# Antibody substitutions against a helical surface of FliJ

The antibody Fv studied here covers a helical surface of the flagellar protein FliJ from Sphingomonas, where leucines and a valine lie among charged and polar residues. All structures and binding effects come from computed models, not measurements.

Target: MKSLAAQRARIARVRRVQHLQAVGAAAQAESKLVQLEGNADRLQTLRASLSGEAGITSGAALGNARELAMRLDDVRHGLSKAIGSAKEAVELRSQERIGAHIARESAERLQVRAVAEMHKMIEERMAASFRPRRKEAGND

Starting design: VH: QVQLVQSGAEVKKPGASVKVSCKAFGYTFTNFSIHWVRQAPGQGLEWVGWIFPSIGIINYAQKFQGRVTMTRDTSISTAYMELSRLRSDDTAVYYCARKGYGRRGHDDLAYWGQGTMVTVSS VL: DIQMTQSPSSVSASVGDRVTIACRASQSISNNLNWYQQRPGKAPQLLIYAASSLESGVPSRFSGSGSGTDFTLTINSLQPEDFATYYCQQDDKSPMTFGGGTKLEIK

Predicted structure:
């Protein structure tokens, strides 16, 4: 037979682990988004360098520049998909972190309450088993 | 003709790393991303990530984040995928692949390497 | 991640039959759905891109249809070389994901 205090302690430990996992997942999601946005900046810089090719003078050179621009635009599109997904993941993991924090706090409050009730019950039992001898007024 | 040729089969122990190569022929290597897809024996296909070779921009599937590194050597038109801290469930055929030409807004994988079997024996 | 569900997981059919394979996305992917054929021991080969566009060199007996969440690959007048495993794949969102596959076996 397990006490309420022990039951609440087990729940609180589970919620603590869940909260730590949610914090880690949120941090990972944020890190990936920062990395992808940095890569998008690098790609934009490369793409912008093609826009400055005012000196193109042959049909072959013009065709090559157009082809490269098309390929970069494809990659930019693929990166945009990755950034969109990463932004969604950041929001989701942030909400999961907040929820896990609340669940941990709730479980910890219940554990504290259960421990306090256990201590009160122990004090009452000890008081009942220990019966100090004392004289009433008029006894000696 | 576009062709992707991969390195040979590998046998590794758990905890080791493996690096698979993918050499590209018949197109301008730096103009197209290389995707990596794996297939465990008797199982389906799983996307690992892609690399854009020109400047080394990468995107990995979250499952592999922290264990996979994709690189390239543009002087020899070769992409690499390295997977670390190998486990028995990393046993799979690893493919490199490239999208089809002229298909705006799509990432269909029209060209595939022959695959590289990586076996992780416990 | 977008889950791609294929049905059936396997089908037995005879040469000359018409076979239909279904693929369902867990959310709308517009027409961003590709189909692949994989023969044993070989790399996958692209059959259909953009839900319904036939890849160059693929026989016209293959066709694809659908948009949004529900997609279909149809093989008319099945040939001996068509016995393989078929995969759908979405390319709308990262990560790209594949269906579990449908193995087409000779009856």

The prefixes H: and L: mark the binder's heavy and light chains; unprefixed residues belong to the target. Numbering is sequential along each chain.

## Variant 1

Does the binder bind FliJ better with H:N59Y and H:Y101R?

Prediction: No, worse. Beforehand, H:N59 in CDR-H2 grazes K32, L36 and A82, while H:Y101 in CDR-H3 rests against R71. Arginine there might repel R71, but the variant has no reliable pose, and neither substitution is tested alone.

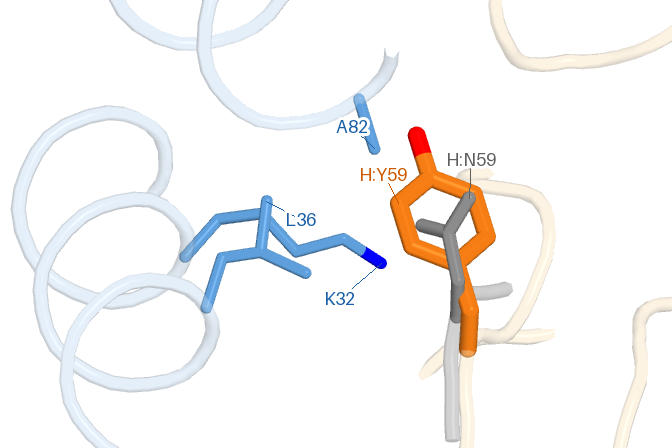
H:N59Y, with the old side chain gray, the new one orange, and target residues K32, L36 and A82 blue. In every panel, a dashed line is a polar contact in that particular model; a bond that most other predictions lack is treated as absent in the text.

## Variant 2

Which way does affinity move with H:S33K and H:Y101Q?

Prediction: Downward. H:S33 in CDR-H1 skims V75, a hydrophobic neighbour that may disfavor lysine, and glutamine removes the ring lying against R71. The model cannot place this variant confidently, so either could be responsible.

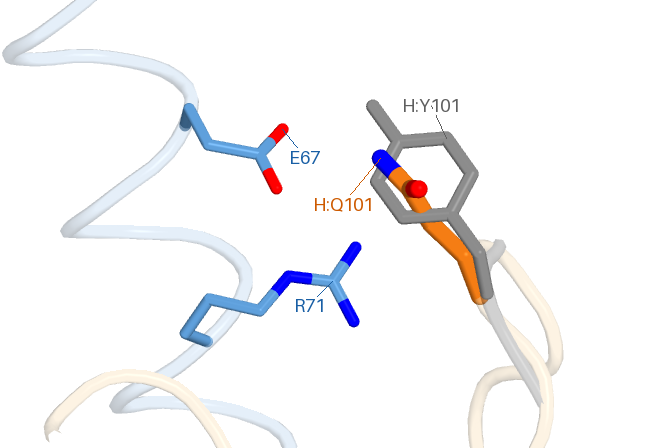
H:Y101Q laid onto the earlier pose, with E67 and R71.

## Variant 3

Would H:R104L with L:S94W tighten or loosen the grip?

Prediction: Loosen it. H:R104 in CDR-H3 only brushes D74, whereas L:S94 in CDR-L3 contacts A82 and has a backbone hydrogen bond with S85. Tryptophan may crowd that site, though the pose is uncertain and the arginine's loss could also matter.

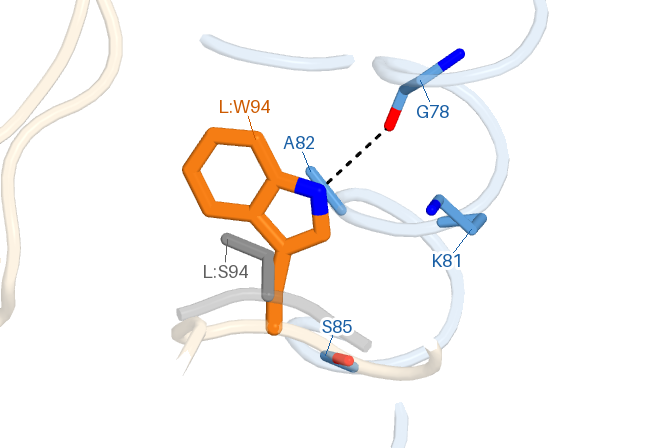
L:S94W with G78, K81, A82 and S85.

## Variant 4

Does the H:I57T variant bind more poorly or more strongly than the best design so far?

Prediction: More poorly. H:I57 in CDR-H2 sits against N39 and L43. No dependable pose emerges, but the smaller, more polar threonine probably covers L43 less well.

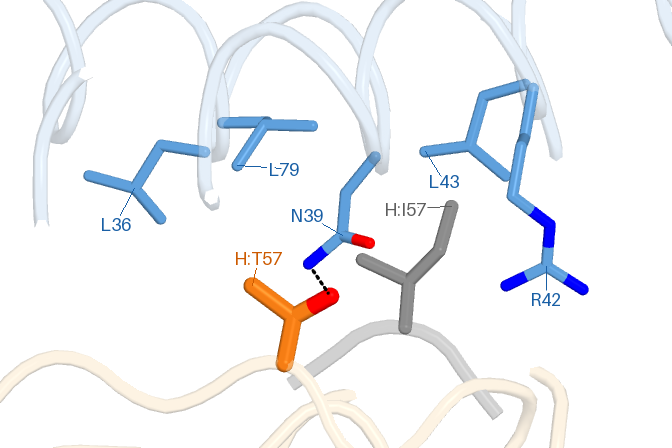
H:I57T with L36, N39, R42, L43 and L79.

## Variant 5

Does H:G105Y retain, exceed or fall short of the binding of the best design so far?

Prediction: It exceeds it. The CDR-H3 glycine scarcely reaches H77 and K81. Tyrosine lies against D74 and H77 and makes a backbone hydrogen bond with D74, while H:I58 gains contact with Q35. The ring plausibly fills space that glycine leaves empty. H:G105Y is carried forward.

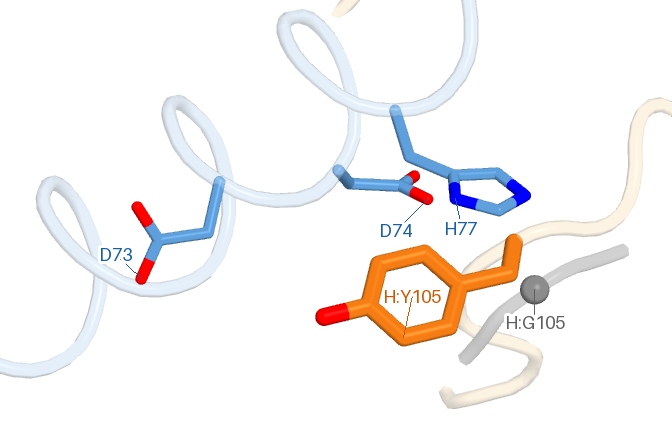
H:G105Y with D73, D74 and H77.

## Variant 6

Do H:I55L and H:Y101E compromise or improve recognition of FliJ?

Prediction: Recognition improves. In CDR-H2, leucine keeps isoleucine's contacts with R42, L43 and L46 and restores a backbone hydrogen bond with R42 seen in the starting design. H:Y101 by now has no stable contact, nor does its replacement.

Elsewhere, H:R104 meets M70, while H:I58 loses Q35 and N39, and H:N59 loses L36. Leucine may fit the hydrophobic patch better, but the effects cannot be separated. Both substitutions are kept.

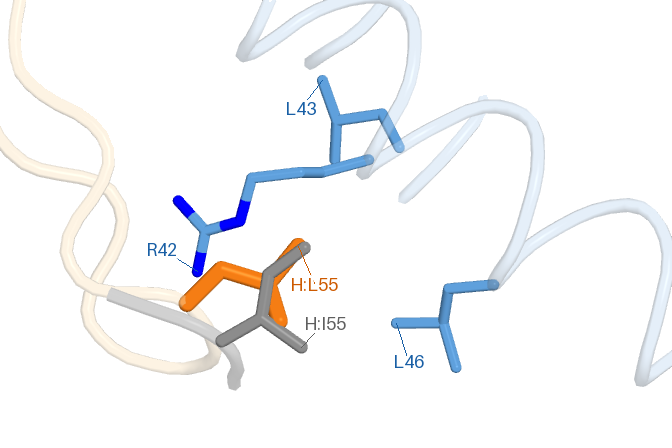
H:I55L with R42, L43 and L46.

## Variant 7

Does the binder bind better with H:W50V?

Prediction: No, far worse. H:W50 in CDR-H2 covers V75 and L79, and the variant cannot be placed reliably. Valine is also hydrophobic, which suggests that tryptophan's reach and broad ring are what matter.

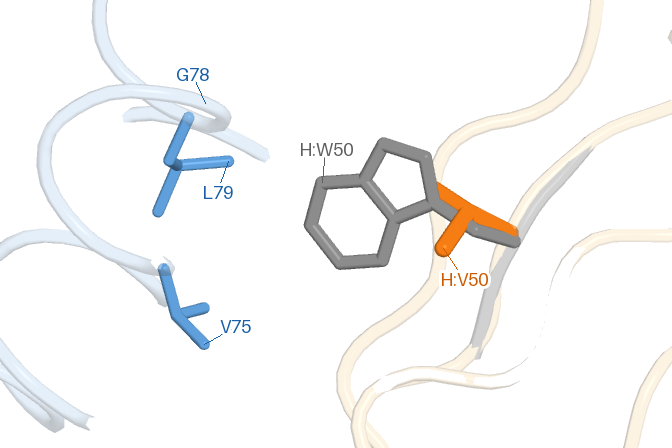
H:W50V laid onto the earlier pose, with V75, G78 and L79.

## Variant 8

Which way does affinity move with L:D91T?

Prediction: It stays about level. This CDR-L3 position hydrogen-bonds to K81 through the backbone, which threonine also does, so the negative charge seems dispensable. A new salt bridge between L:K93 and E88 brings no evident benefit. L:D91 stays.

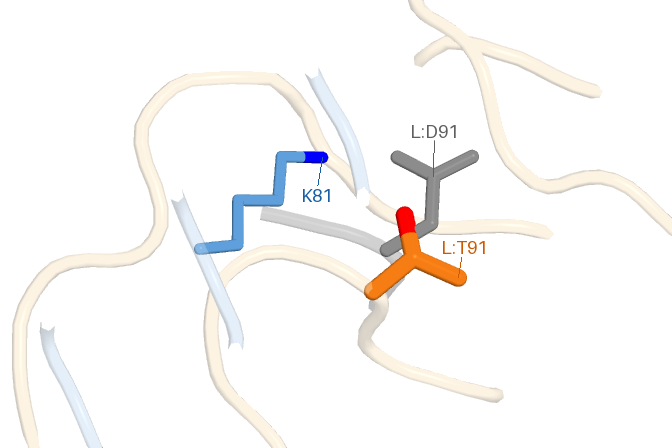
L:D91T with K81.

## Variant 9

Would H:Y105N with L:D91W tighten or loosen the grip?

Prediction: Loosen it greatly. Asparagine removes the ring lying against D74 and H77, and tryptophan adds bulk where the backbone bonds to K81. Either could do harm, and no trustworthy pose is available to distinguish them.

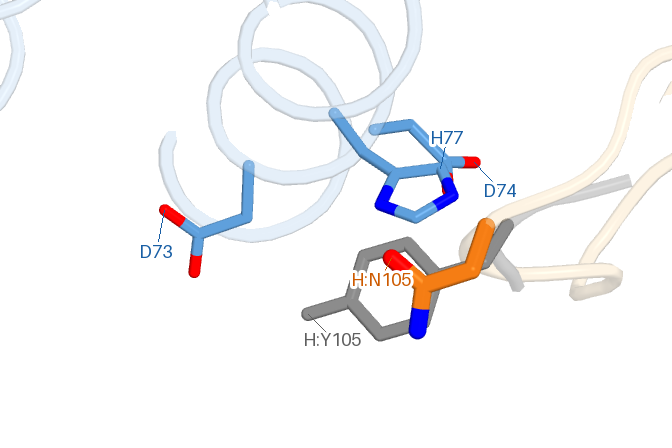
H:Y105N laid onto the earlier pose, with D73, D74 and H77.

## Variant 10

Does the H:N31S variant bind more poorly or more strongly than the best design so far?

Prediction: Binding is comparable. H:N31 in CDR-H1 rests on R71, which the shorter serine hardly reaches. H:W50 also loses V75, and H:R104 loses M70, so these contacts appear to contribute little. H:N31 stays.

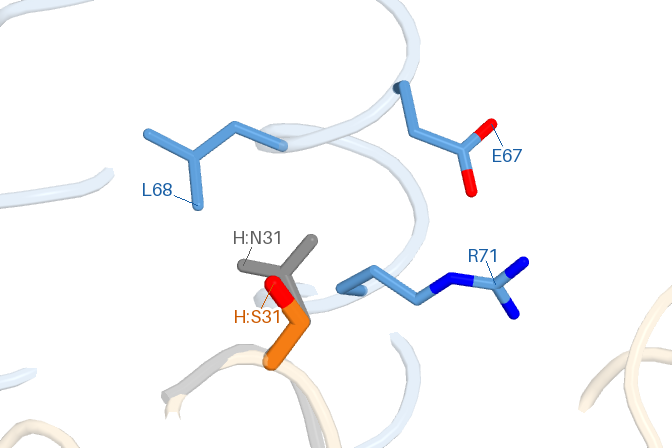
H:N31S with E67, L68 and R71.

## Variant 11

Does H:H106R retain, exceed or fall short of the binding of the best design so far?

Prediction: It exceeds it. Neither histidine nor arginine at this CDR-H3 position touches the target consistently, so the contacts do not explain the gain. H:H106R is carried forward.

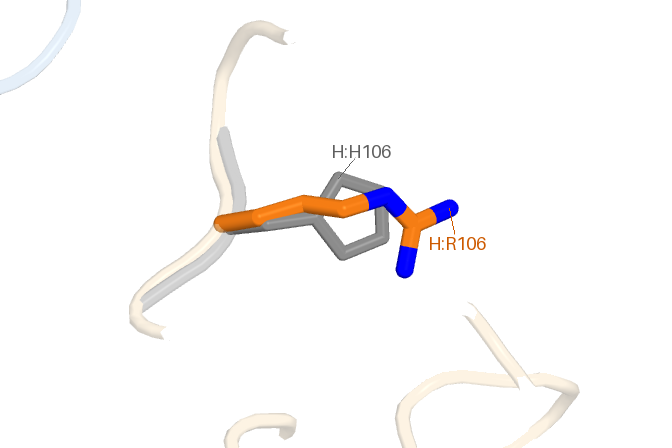
H:H106R, with no target residue close enough to draw.

## Variant 12

Does L:S94H compromise or improve recognition?

Prediction: Recognition is compromised. Histidine keeps the A82 contact and the backbone hydrogen bond with S85, and adds contact with K81. These contacts do not account for the loss, though a preference for a small residue would also fit the earlier variant containing L:S94W.

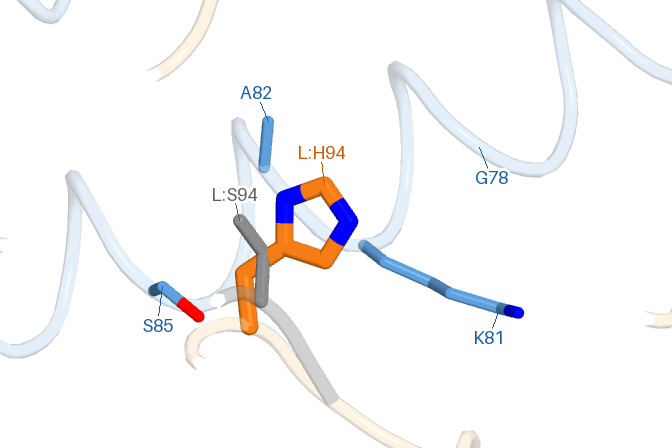
L:S94H with G78, K81, A82 and S85.

## Variant 13

Does the binder bind better with H:S33M and H:S54L?

Prediction: Yes, better. Methionine settles against V75, which H:S33 only skims. In CDR-H2, leucine reaches L46, where H:S54 has no lasting contact. Both put nonpolar side chains against nonpolar target residues, probably burying more hydrophobic surface, though their separate shares are unknown. Both are kept.

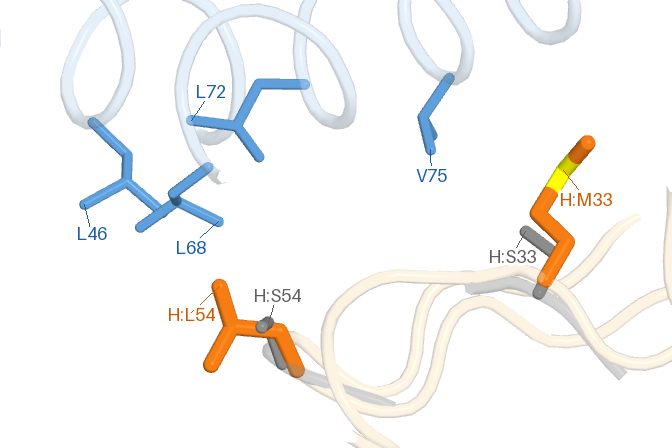
H:S54L and H:S33M with L46, L68, L72 and V75.

## Variant 14

Which way does affinity move with H:F32Y?

Prediction: Essentially nowhere. Either ring at this CDR-H1 position lies against R71, and the added hydroxyl finds no new partner. H:F32 stays.

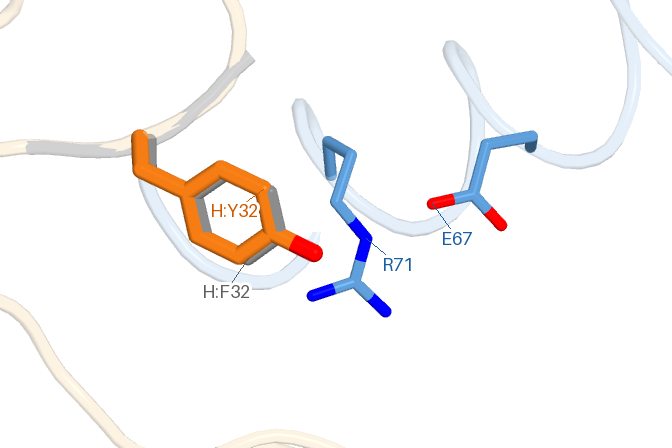
H:F32Y with E67 and R71.

## Variant 15

Would H:W50L with L:D91R tighten or loosen the grip?

Prediction: Loosen it greatly. The tryptophan ring against L79 is lost, and a positive charge arrives where L:D91 bonds to the positive K81. The pose is unresolved. H:W50V suggests that losing the ring could suffice, but repulsion may contribute.

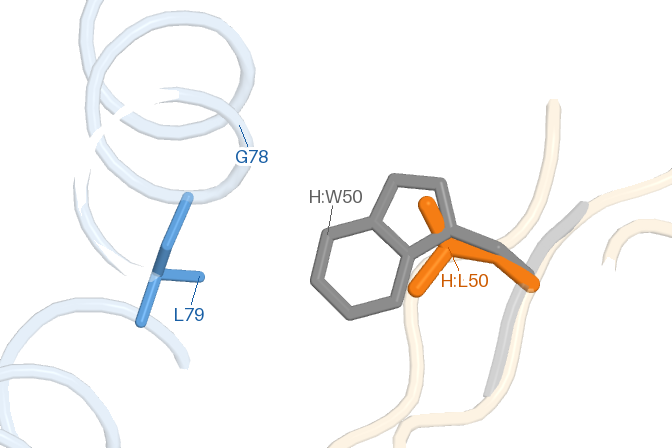
H:W50L laid onto the earlier pose, with G78 and L79.

## Variant 16

With H:N31Y and H:R104S, is binding poorer or stronger than in the best design so far?

Prediction: It is comparable. Tyrosine keeps the R71 contact and extends to E67 and L68. Serine gives up the salt bridge that H:R104 now makes with D73 and merely brushes D74. A close approach between the like charges of H:K99 and R71 also disappears. These effects may cancel or all be small. Neither substitution is kept.

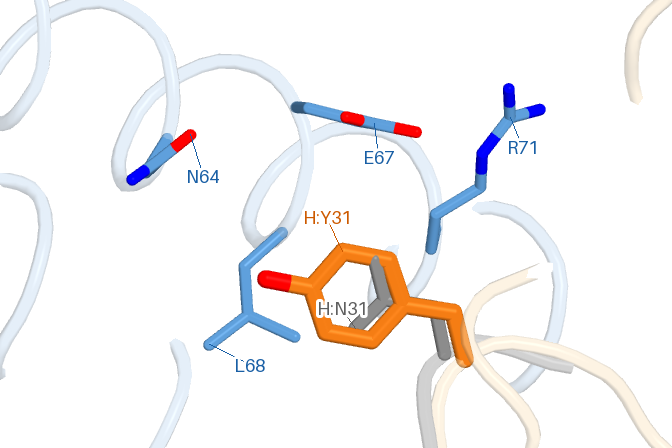
H:N31Y with N64, E67, L68 and R71.

## Variant 17

Does H:N31Y alone retain, exceed or fall short of the binding of the best design so far?

Prediction: It roughly retains it. Tyrosine again adds E67 and L68 to the R71 contact without clear benefit. Comparison with the previous variant suggests that the H:R104 salt bridge also matters little. H:N31 stays.

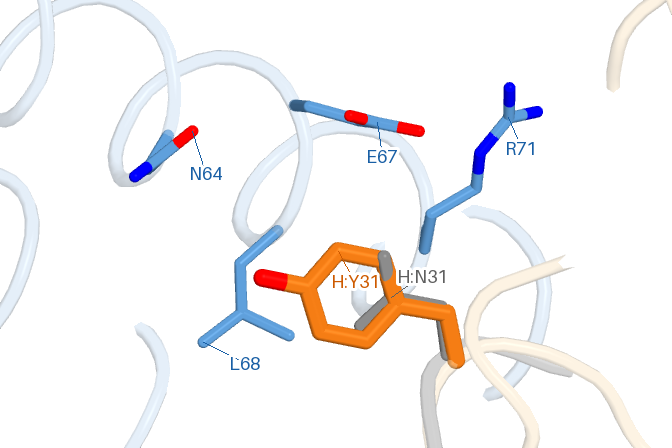
H:N31Y with target residues N64, E67, L68 and R71.

## What the predictions favor

The best design overall is variant 13, which carries H:S33M, H:S54L, H:I55L, H:Y101E, H:G105Y and H:H106R. It is predicted to bind far better than the start, and its interface is modelled with confidence.

Final design: VH: QVQLVQSGAEVKKPGASVKVSCKAFGYTFTNFMIHWVRQAPGQGLEWVGWIFPLLGIINYAQKFQGRVTMTRDTSISTAYMELSRLRSDDTAVYYCARKGEGRRYRDDLAYWGQGTMVTVSS VL: DIQMTQSPSSVSASVGDRVTIACRASQSISNNLNWYQQRPGKAPQLLIYAASSLESGVPSRFSGSGSGTDFTLTINSLQPEDFATYYCQQDDKSPMTFGGGTKLEIK

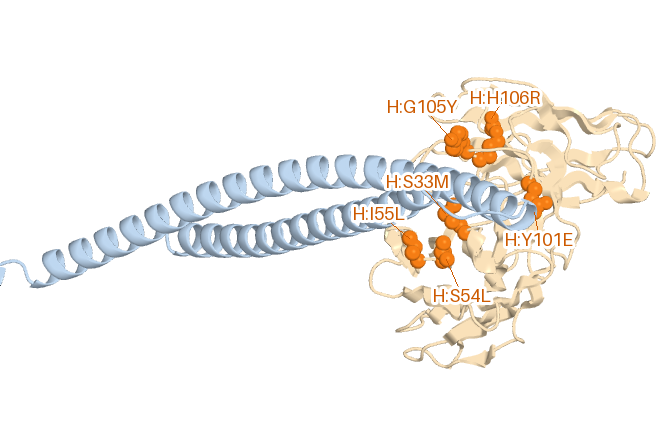
The final complex, with the target pale blue, the binder pale orange, and side chains that differ from the start as orange spheres.

The predictions favor hydrophobic coverage of the target's L43, L46, L72, V75 and L79. The aromatic H:W50 and H:F52 supply it, together with the nonpolar H:M33, H:L54, H:L55 and H:I57. Among these, single substitutions directly support only H:W50 and H:I57.

On the charged stretch, they favor the ring of H:Y105 against D74 and H77, along with H:R106, whose benefit is unexplained. Salt bridges from H:K99 to D74 and from H:D107 to K81 appear in both the starting and final models, though no variant probes them. The light chain supplies backbone hydrogen bonds with K81 and S85, and fares best with compact side chains: aspartate or threonine at L:91 and serine at L:94.

Extra contact at H:31 brings no expected gain. The predictions argue against shrinking H:W50, making H:I57 smaller and polar, or enlarging L:S94. Less certainly, because the evidence comes from paired substitutions, they also disfavor lysine at H:33 and bulky or positive residues at L:91.